Our target is a Bacteroidota protein containing a phosphotyrosine protein phosphatase I domain, and our starting design is a helical minibinder of 79 residues.

Target sequence: MSALKIIFLCSGDQLCRGLIAQNILRAIDEKLEVYTSGIPPLCALSGERTDAMKKLGYEIDADGLKPFDEYLDVEFDYLITLSHGVRDQLKKYPCNYKMKLHMEFTDFCVGETTEPDALELFRKIRDEIENELGYFYYHILNSA

Starting design: SAVREVIERMFDLPEIVTDILADVLSDVLEDSGAEDKAEKILDKHKDQIESFKEKGDNLSQHQQTDLQALFYKIADELN

Computed backbone of the complex, before any changes:
Amino acid sequence: MSALKIIFLCSGDQLCRGLIAQNILRAIDEKLEVYTSGIPPLCALSGERTDAMKKLGYEIDADGLKPFDEYLDVEFDYLITLSHGVRDQLKKYPCNYKMKLHMEFTDFCVGETTEPDALELFRKIRDEIENELGYFYYHILNSA
Amino acid sequence: SAVREVIERMFDLPEIVTDILADVLSDVLEDSGAEDKAEKILDKHKDQIESFKEKGDNLSQHQQTDLQALFYKIADELN
């Protein structure tokens, strides 16, 4: 049978949360097909945020980032929204999923951030995402 | 929303539980018959849903994920 298909859906200006989540979930179970996309259209990640993610050891595959319009024919087992505004925007897209979940994490725009503070913020967000995706994997995915 | 009004009429739940249930039902029930379908499935699972009135107004993300998954399974019985 085919592998479970999971997509993380963010706002286009906050793809970092989705890319972190994708890296974490793939590390837990390499057999999962995990994707990340954004609504509205994908924008380039900022250099500062890209650098912080690389310092945390995450791989950034720019070639693998596709606009959500390219995923409308895919049947996802789980579609996970990571920001509140994305849930409203999603209604405009005729996409396919078996279950939609929402997970809220710390917002990047909590005040002004220097480079050292940005890395600490990414570590905090990584820790939040690890905690929630570990729960999701062991209590939702495996209990289905 | 119409689905939210049905929930509030049938149950006395914490607002966060009502929010989650309404969001899930609105996602699963796409057509104009959503109120009648919502009322039927909620009545079928009335005791289970009523049990959540004891929850507080602040739920952890783990608790919210559990409720979302549970309510999706209940709503999916209509499909």
């Amino acid at each position: 049978m085919s592998a479970l298909k999971i997509i993380f859906l963010c706002s286009g200006d906050q793809l970092c949360r989705g890319l972190i989540a994708q890296n974490i979930l793939r590390a837990i179970d390499e057999k999962l097909e995990v994707y990340t996309s954004g609504i509205p259209p994908l924008c380039a990640l900022s250099g500062e945020r890209t650098d912080a993610m690389k310092k945390l050891g995450y791989e950034i595959d720019a070639d693998g980032l596709k606009p959500f319009d390219e995923y409308l024919d895919v049947e996802f087992d789980y579609l996970i929204t990571l920001s509140h505004g994305v849930r409203d925007q999603l209604k405009k897209y005729p996409c396919n999923y078996k279950m939609k979940l929402h997970m809220e994490f710390t917002d990047f725009c909590v005040g002004e951030t220097t480079e050292p503070d940005a890395l600490e913020l990414f570590r905090k967000i990584r820790d939040e995402i690890e905690n929630e995706l570990g729960y999701f994997y062991y209590h939702i995915l495996n209990s289905a | 929303s119409a689905v939210r009004e049905v929930i509030e009429r049938m149950f006395d739940l914490p607002e966060i539980v009502t929010d989650i249930l309404a969001d899930v039902l609105s996602d699963v029930l796409e057509d104009s018959g959503a109120e009648d379908k919502a009322e039927k499935i909620l009545d079928k699972h009335k005791d289970q849903i009523e049990s959540f009135k004891e929850k507080g107004d602040n739920l952890s993300q783990h608790q919210q994920t559990d409720l979302q998954a549970l309510f999706y399974k209940i709503a999916d019985e209509l499909n």

Every structure and outcome we will see comes from computation, and none has been checked by experiment.

The binder docks mainly through its fourth helix. Its Gln68, Ala69 and Tyr72 lie along a target strand running from Met99 to Met103. Its Gln61, His62, Thr65 and Asp66 reach toward the target's Glu132, Tyr135 and Ile140. From the binder's second helix, Asp23 and Asp27 form salt bridges with the target's Arg87 and Lys100, respectively.

Each new design edits the best binder so far, which we will call the working design, and is compared with it.

## Design 1

We begin with D23N, Q61M, Q68F and A69Y. Asp23 pairs with the target's Arg87, both glutamines hydrogen-bond to its backbone, and Ala69 touches its Met99 and Ile140.

This is a much poorer predicted binder, so we keep the start. No reliable pose emerges, leaving us unable to say which edit is responsible.

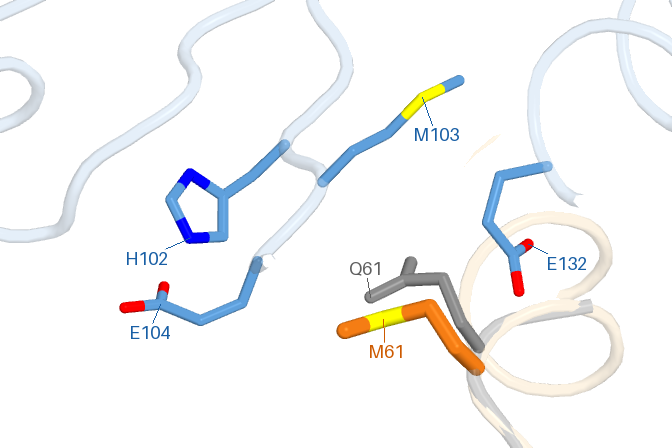
Q61M, laid onto the starting pose near target His102, Met103, Glu104 and Glu132, with the old side chain gray, the new one orange and the target blue. Only one of the repeated predictions is pictured each time, with dashes for its possible hydrogen bonds; the description keeps to bonds found in a majority of the models.

## Design 2

Next comes A69V alone, where the alanine's methyl group meets the target's Met99 and Ile140.

The modelled interaction gets stronger, and this becomes the working design. Valine keeps both contacts and adds the target's Leu101. A modestly larger side chain probably fills this hydrophobic patch better.

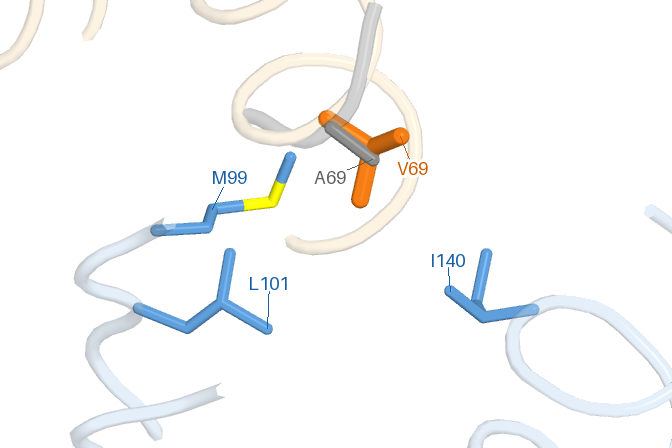
A69V among target Met99, Leu101 and Ile140.

## Design 3

Now we combine E30G, S51E, Y72W and L78V. Of the old residues, only Tyr72 steadily touches the target, at Met99 and Lys100.

The set is predicted to stabilize the complex, and all four edits carry forward. Trp72 keeps those contacts, reaches the target's Tyr97 and hydrogen-bonds to the backbone of Lys100. The broader ring is a plausible cause, though the other edits could contribute from outside the interface.

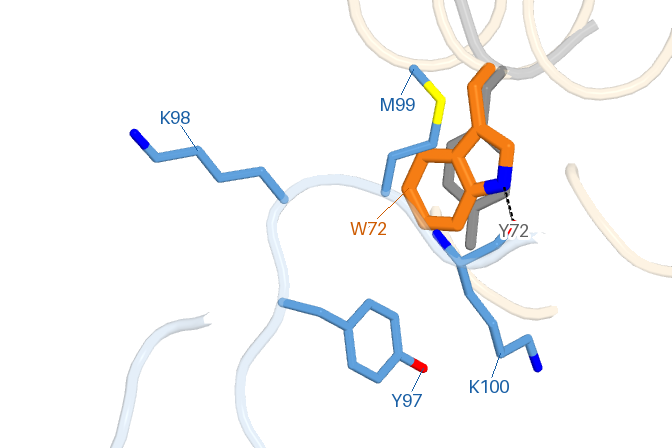
Y72W beside target Tyr97, Lys98, Met99 and Lys100.

## Design 4

Consider Q61D. In the working design, Gln61 rests against the target's Met103 and Glu132 and hydrogen-bonds to the backbone of Glu104.

Predicted binding is essentially unchanged, so glutamine stays. Aspartate gives up those contacts and brings a negative charge near Glu132, which suggests that little depends on the glutamine.

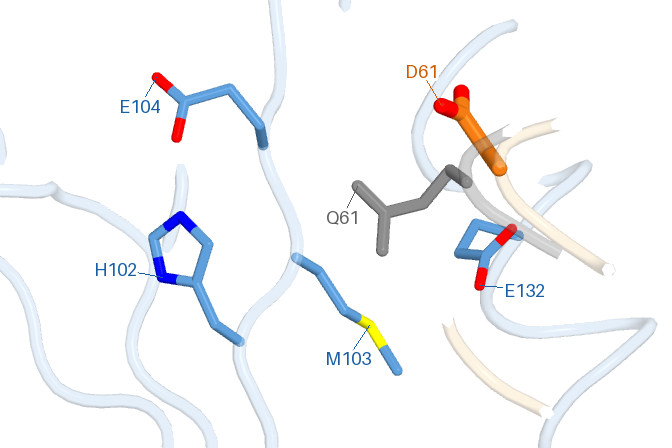
Q61D near target Met103, Glu104 and Glu132.

## Design 5

Here we make Q61A, H62L and Q68Y. Besides Gln61, this replaces His62, which touches the target's Asn131, Glu132 and Tyr135, and Gln68, which lies on its Leu101 and His102.

The design is predicted to bind far more weakly, and we drop it. Ala61 only grazes the target, and Leu62 loses the hydrogen bonds to Glu132. Tyr68 trades a hydrogen bond to the His102 backbone for one to the target's Arg87. The lost bonds may matter, but we cannot separate them.

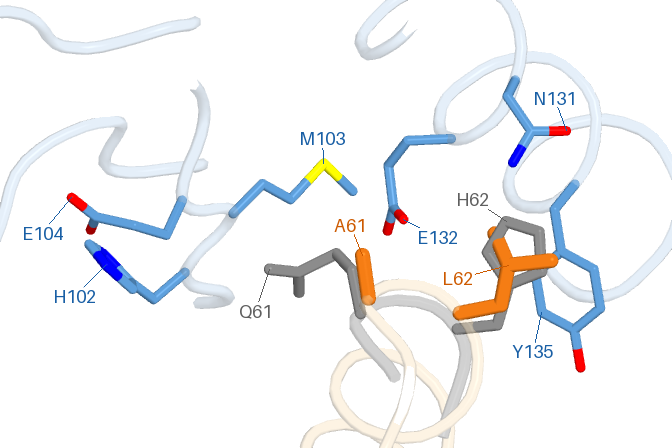
H62L and Q61A near target Met103, Glu104, Asn131, Glu132 and Tyr135.

## Design 6

Q61R puts a positive charge where glutamine meets the target's Met103, Glu104 and Glu132.

The modelled interaction holds about level, and the edit is not kept. Arginine preserves the backbone hydrogen bond, touches the target's Phe105 and forms a salt bridge with its Glu128. An added charge pair need not help, perhaps because water competes for both partners.

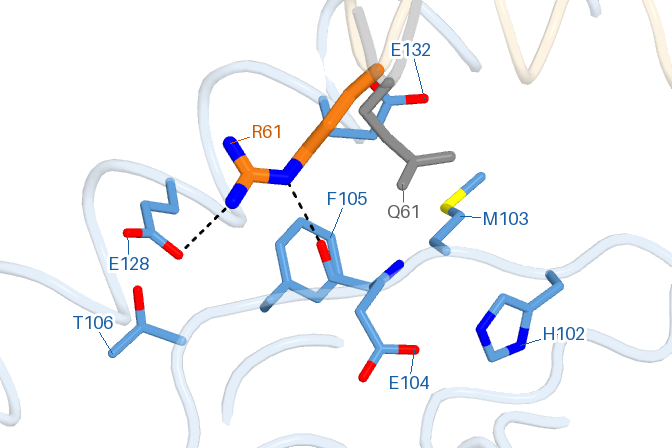
Q61R with target Glu104, Phe105, Glu128 and Glu132.

## Design 7

Q68P replaces the glutamine that lies on the target's Leu101 and His102 and hydrogen-bonds to the latter's backbone.

This edit is predicted to destabilize the complex severely, so Gln68 remains. Proline touches only Leu101. Lacking a backbone NH, it may also distort the binder's helix, so the lost contacts may be only part of the cost.

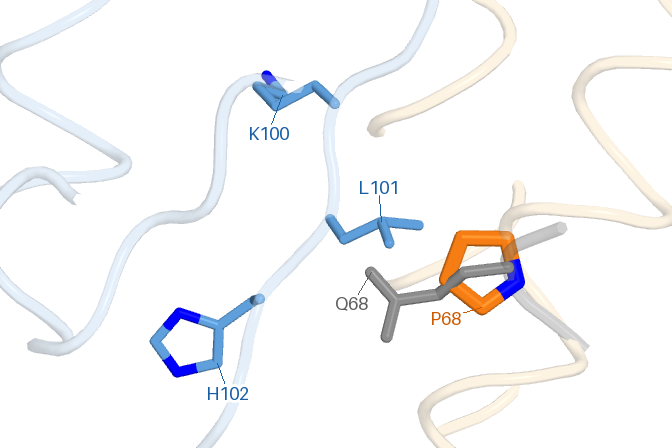
Q68P beside target Lys100, Leu101 and His102.

## Design 8

We turn to Q68K, W72M and D76S. Gln68 and Trp72 cover the target from Tyr97 to His102, while Asp76 just brushes its Lys98.

We get a far poorer predicted binder and set it aside. Lys68 keeps the backbone hydrogen bond but loses its packing, Met72 touches only Met99, and Ser76 has no steady partner. Thinner coverage of the strand is a likely explanation.

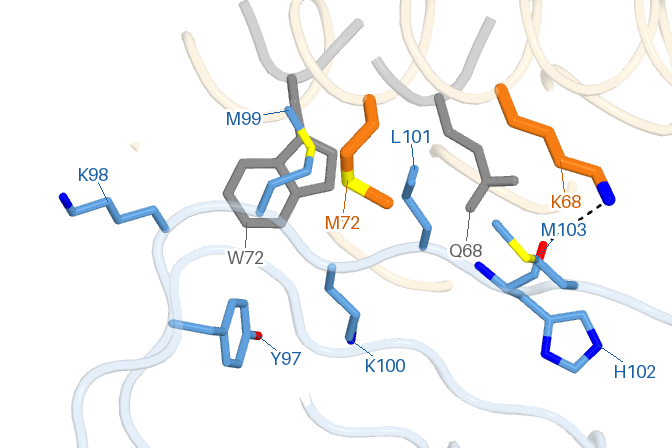
W72M and Q68K along target Tyr97 to Met103.

## Design 9

Q61E swaps an amide for a carboxylate next to the target's Met103, Glu104 and Glu132.

Predicted binding hardly moves, and the working design stands. Glutamate only skims Glu104 and Glu132, again suggesting that the glutamine's contacts are dispensable.

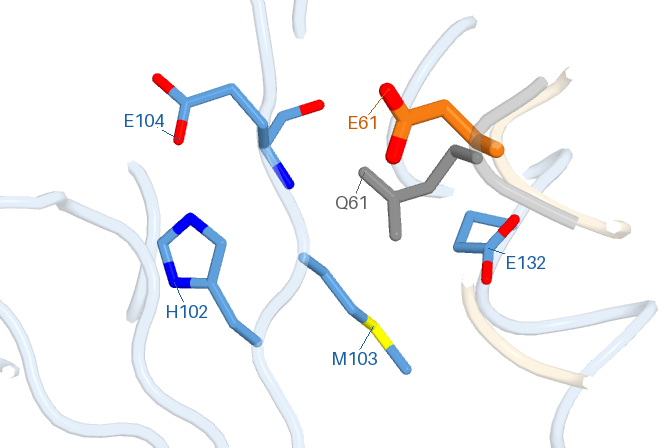
Q61E near target Met103, Glu104 and Glu132.

## Design 10

Take T65D, D66E and V69I together. Thr65 hydrogen-bonds to the target's Glu132 and Asp66 to its Tyr135, while Val69 sits on its Met99, Leu101 and Ile140.

The modelled interaction gets much weaker, and none is kept. Glu66 retains the Tyr135 contacts, but Ile69 loses Leu101, and Asp65 puts a negative charge beside Glu132. Repulsion is a reasonable suspect, though it is not tested alone.

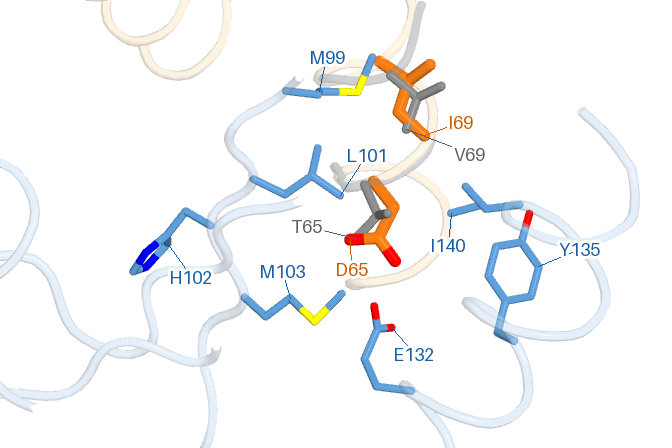
T65D and V69I near target Met99, Leu101, Glu132 and Ile140.

## Design 11

What about the opposite charge? T65K replaces the threonine that hydrogen-bonds to the target's Glu132.

The design is predicted to bind more weakly, so threonine stays. Lysine forms a salt bridge with Glu132 and touches the target's Met103 and Ile140, but the binder's His62 loses contacts with Asn131 and Glu132. The long side chain may gain its partners at its neighbor's expense.

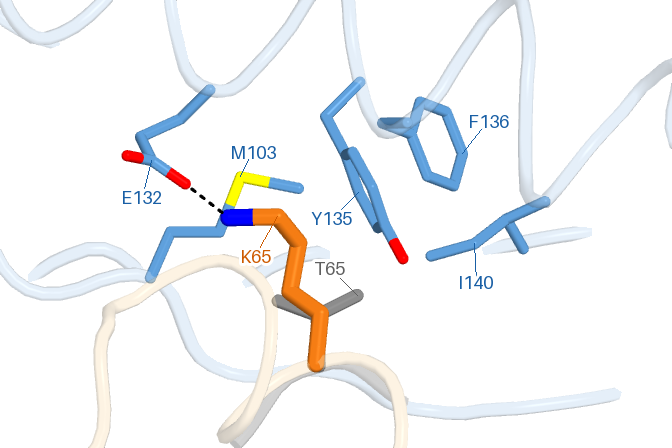
T65K among target Met103, Glu132, Tyr135 and Ile140.

## Design 12

Now come D27V, Q61N, D66Y and Q68H. The old residues all hydrogen-bond to the target, at Tyr97, Glu104, Tyr135 and His102 respectively, and Asp27 also pairs with Lys100.

The combination is predicted to destabilize the complex greatly and is discarded. Val27 merely rests on Tyr97, His68 only on Leu101, and Asn61 and Tyr66 hardly reach the target. Losing so many polar links probably adds up.

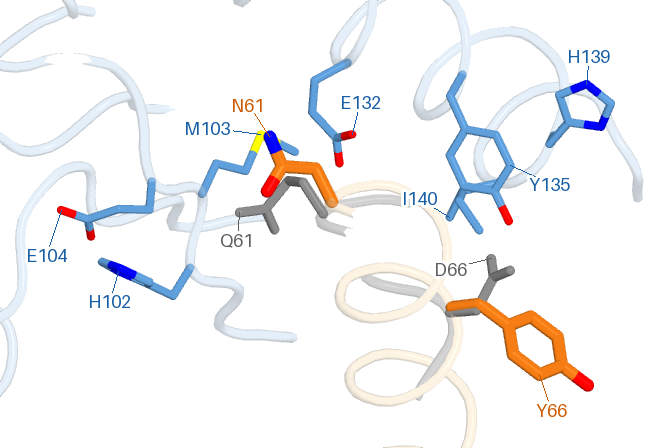
Q61N and D66Y near target Glu104, Glu132 and Tyr135.

## Design 13

Next are D23E, V69F, W72Y and D76G. Asp23 pairs with the target's Arg87, Val69 sits on its hydrophobic patch, Trp72 spans its Tyr97, Met99 and Lys100, and Asp76 grazes its Lys98.

The result is a poorer predicted binder, which we leave behind. Glu23 adds a salt bridge to Lys100, and Phe69 also reaches the target's Tyr78 and Phe136. However, Tyr72 loses packing against Tyr97 and Lys100, and Gly76 has no steady contact. The smaller ring at 72, or a helix loosened by glycine, may outweigh the gains.

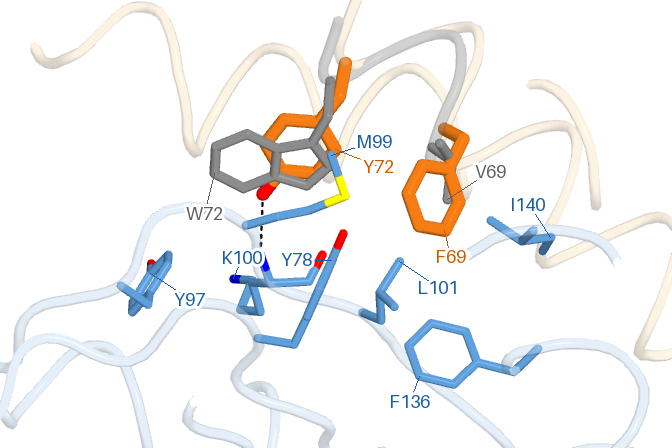
V69F and W72Y with target Tyr78, Tyr97, Met99, Lys100, Leu101, Phe136 and Ile140.

## Design 14

D27A, T65H and V69Y alter residues that contact, in turn, the target's Tyr97 and Lys100, its Glu132, and its hydrophobic patch.

The modelled interaction is far weaker, and we keep the working design. There is no dependable pose to inspect. Both designs with Tyr69 end this way, hinting at a poor fit, but both carry other edits.

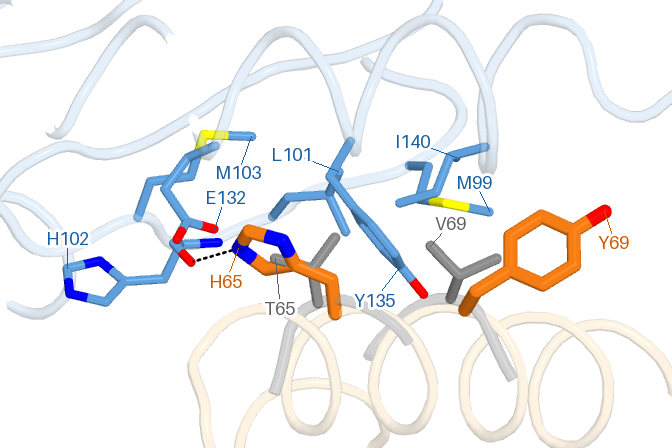
T65H and V69Y near target Met99, Leu101, Glu132 and Ile140.

## Design 15

We try Q61T, H62T, T65L and W72I. The first three old residues gather around the target's Glu132, and Trp72 covers its Tyr97, Met99 and Lys100.

Predicted binding is weaker, so these go no further. Both new threonines hydrogen-bond to Glu132, and Leu65 finds the target's Leu101, Met103, Phe136 and Ile140. Yet Ile72 touches only Met99, and the binder's Val69 loses Met99 and Leu101. Packing gained in one place may cost more in another.

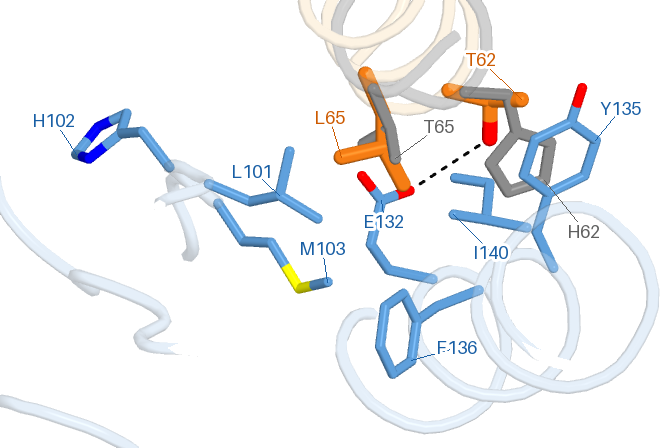
T65L and H62T near target Leu101, Met103, Glu132, Tyr135, Phe136 and Ile140.

## Design 16

D27P acts on the second helix, where aspartate hydrogen-bonds to the target's Tyr97 and pairs with its Lys100.

This design is predicted to bind much more weakly, and Asp27 stays. Proline scarcely reaches Lys100, although the binder's Asp23 picks up a salt bridge there. Both the lost contacts and helix strain could contribute.

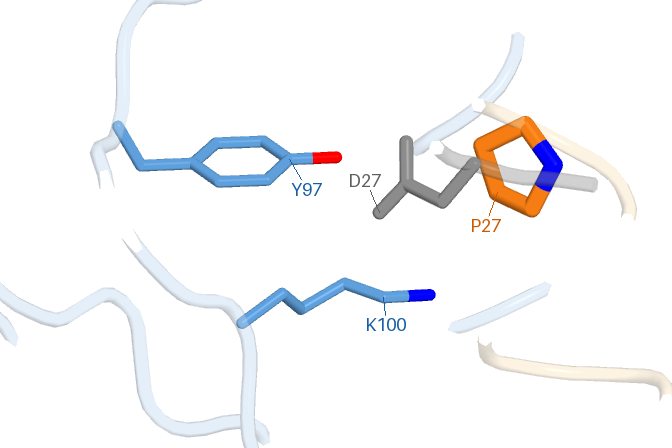
D27P beside target Tyr97 and Lys100.

## Design 17

Here the edits are I7V, S26V and Q61M. Ile7 and Ser26 have no steady target contact, while Gln61 meets the target's Met103, Glu104 and Glu132.

We get a better predicted binder, our new working design. Met61 lies against the target's Phe105 and Glu132, and the binder's Trp72 adds Lys98, though Asp27 loses Tyr97 and Val69 loses Leu101. Methionine against an aromatic ring is plausible chemistry, but the two valines could also help without touching the target.

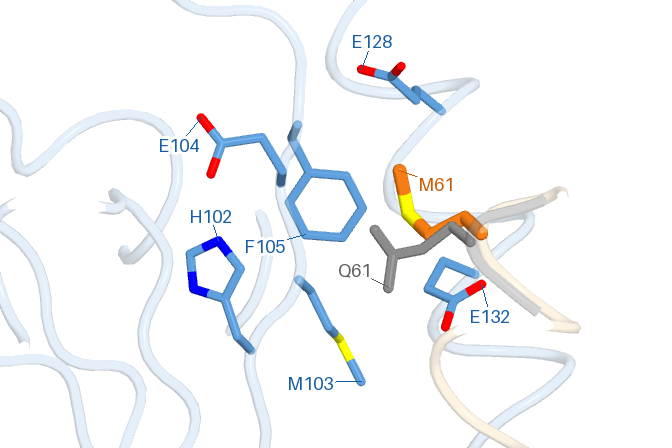
Q61M with target Met103, Glu104, Phe105 and Glu132.

## Design 18

D23A removes the carboxylate that pairs with the target's Arg87.

The modelled interaction stays about the same, and we retain aspartate. Alanine makes only glancing contact with Arg87, so that salt bridge appears to contribute little.

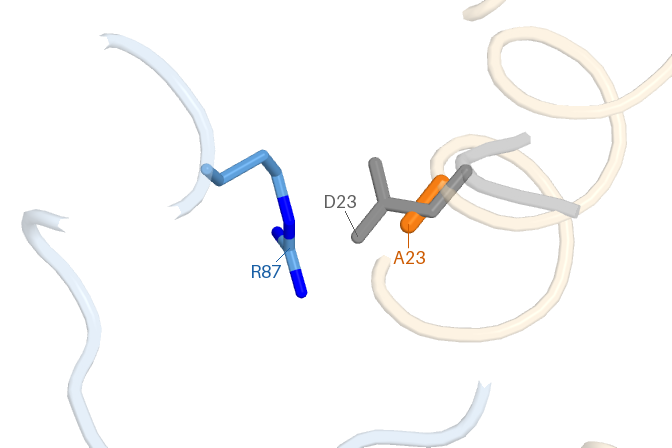
D23A beside target Arg87.

## What the target wants

The best overall is design 17, carrying I7V, S26V, E30G, S51E, Q61M, A69V, Y72W and L78V. It has a confidently modelled interface and is predicted to bind far more tightly than the start.

Final design: SAVREVVERMFDLPEIVTDILADVLVDVLGDSGAEDKAEKILDKHKDQIEEFKEKGDNLSMHQQTDLQVLFWKIADEVN

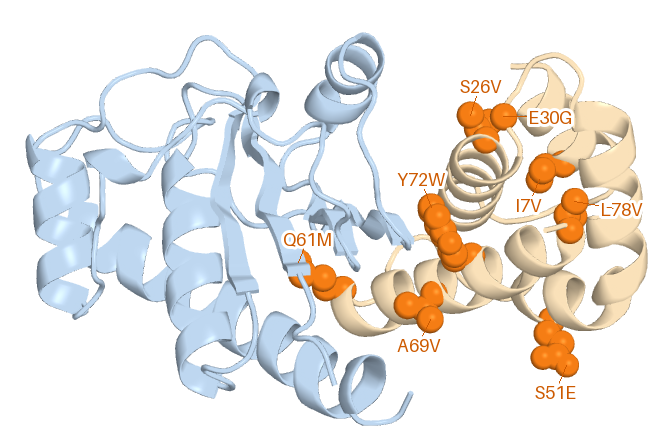
The final complex, with the target pale blue, the binder pale orange and side chains that differ from the start as orange spheres.

The predictions favor a helix that closely covers the target's strand. On the binder, that means a modest hydrophobic side chain, valine, at 69 against Met99 and Ile140, and glutamine at 68 to pack on Leu101 and hydrogen-bond to the His102 backbone. It probably also means a broad tryptophan at 72, across Tyr97 to Lys100.

Around the target's Glu132 and Tyr135, they favor keeping the binder's hydrogen-bonding His62, Thr65 and Asp66, with Asp27 on the second helix to meet Lys100. Much of that evidence comes from combined edits. Position 61 tolerates either charge, with methionine in the best design, and position 23 can do without its salt bridge.

The predictions argue against proline at 27 or 68 and lysine at 65, and less directly against aspartate at 65, aromatic rings at 69 and smaller side chains at 72. On this surface, a new contact is worth judging by what it costs its neighbors.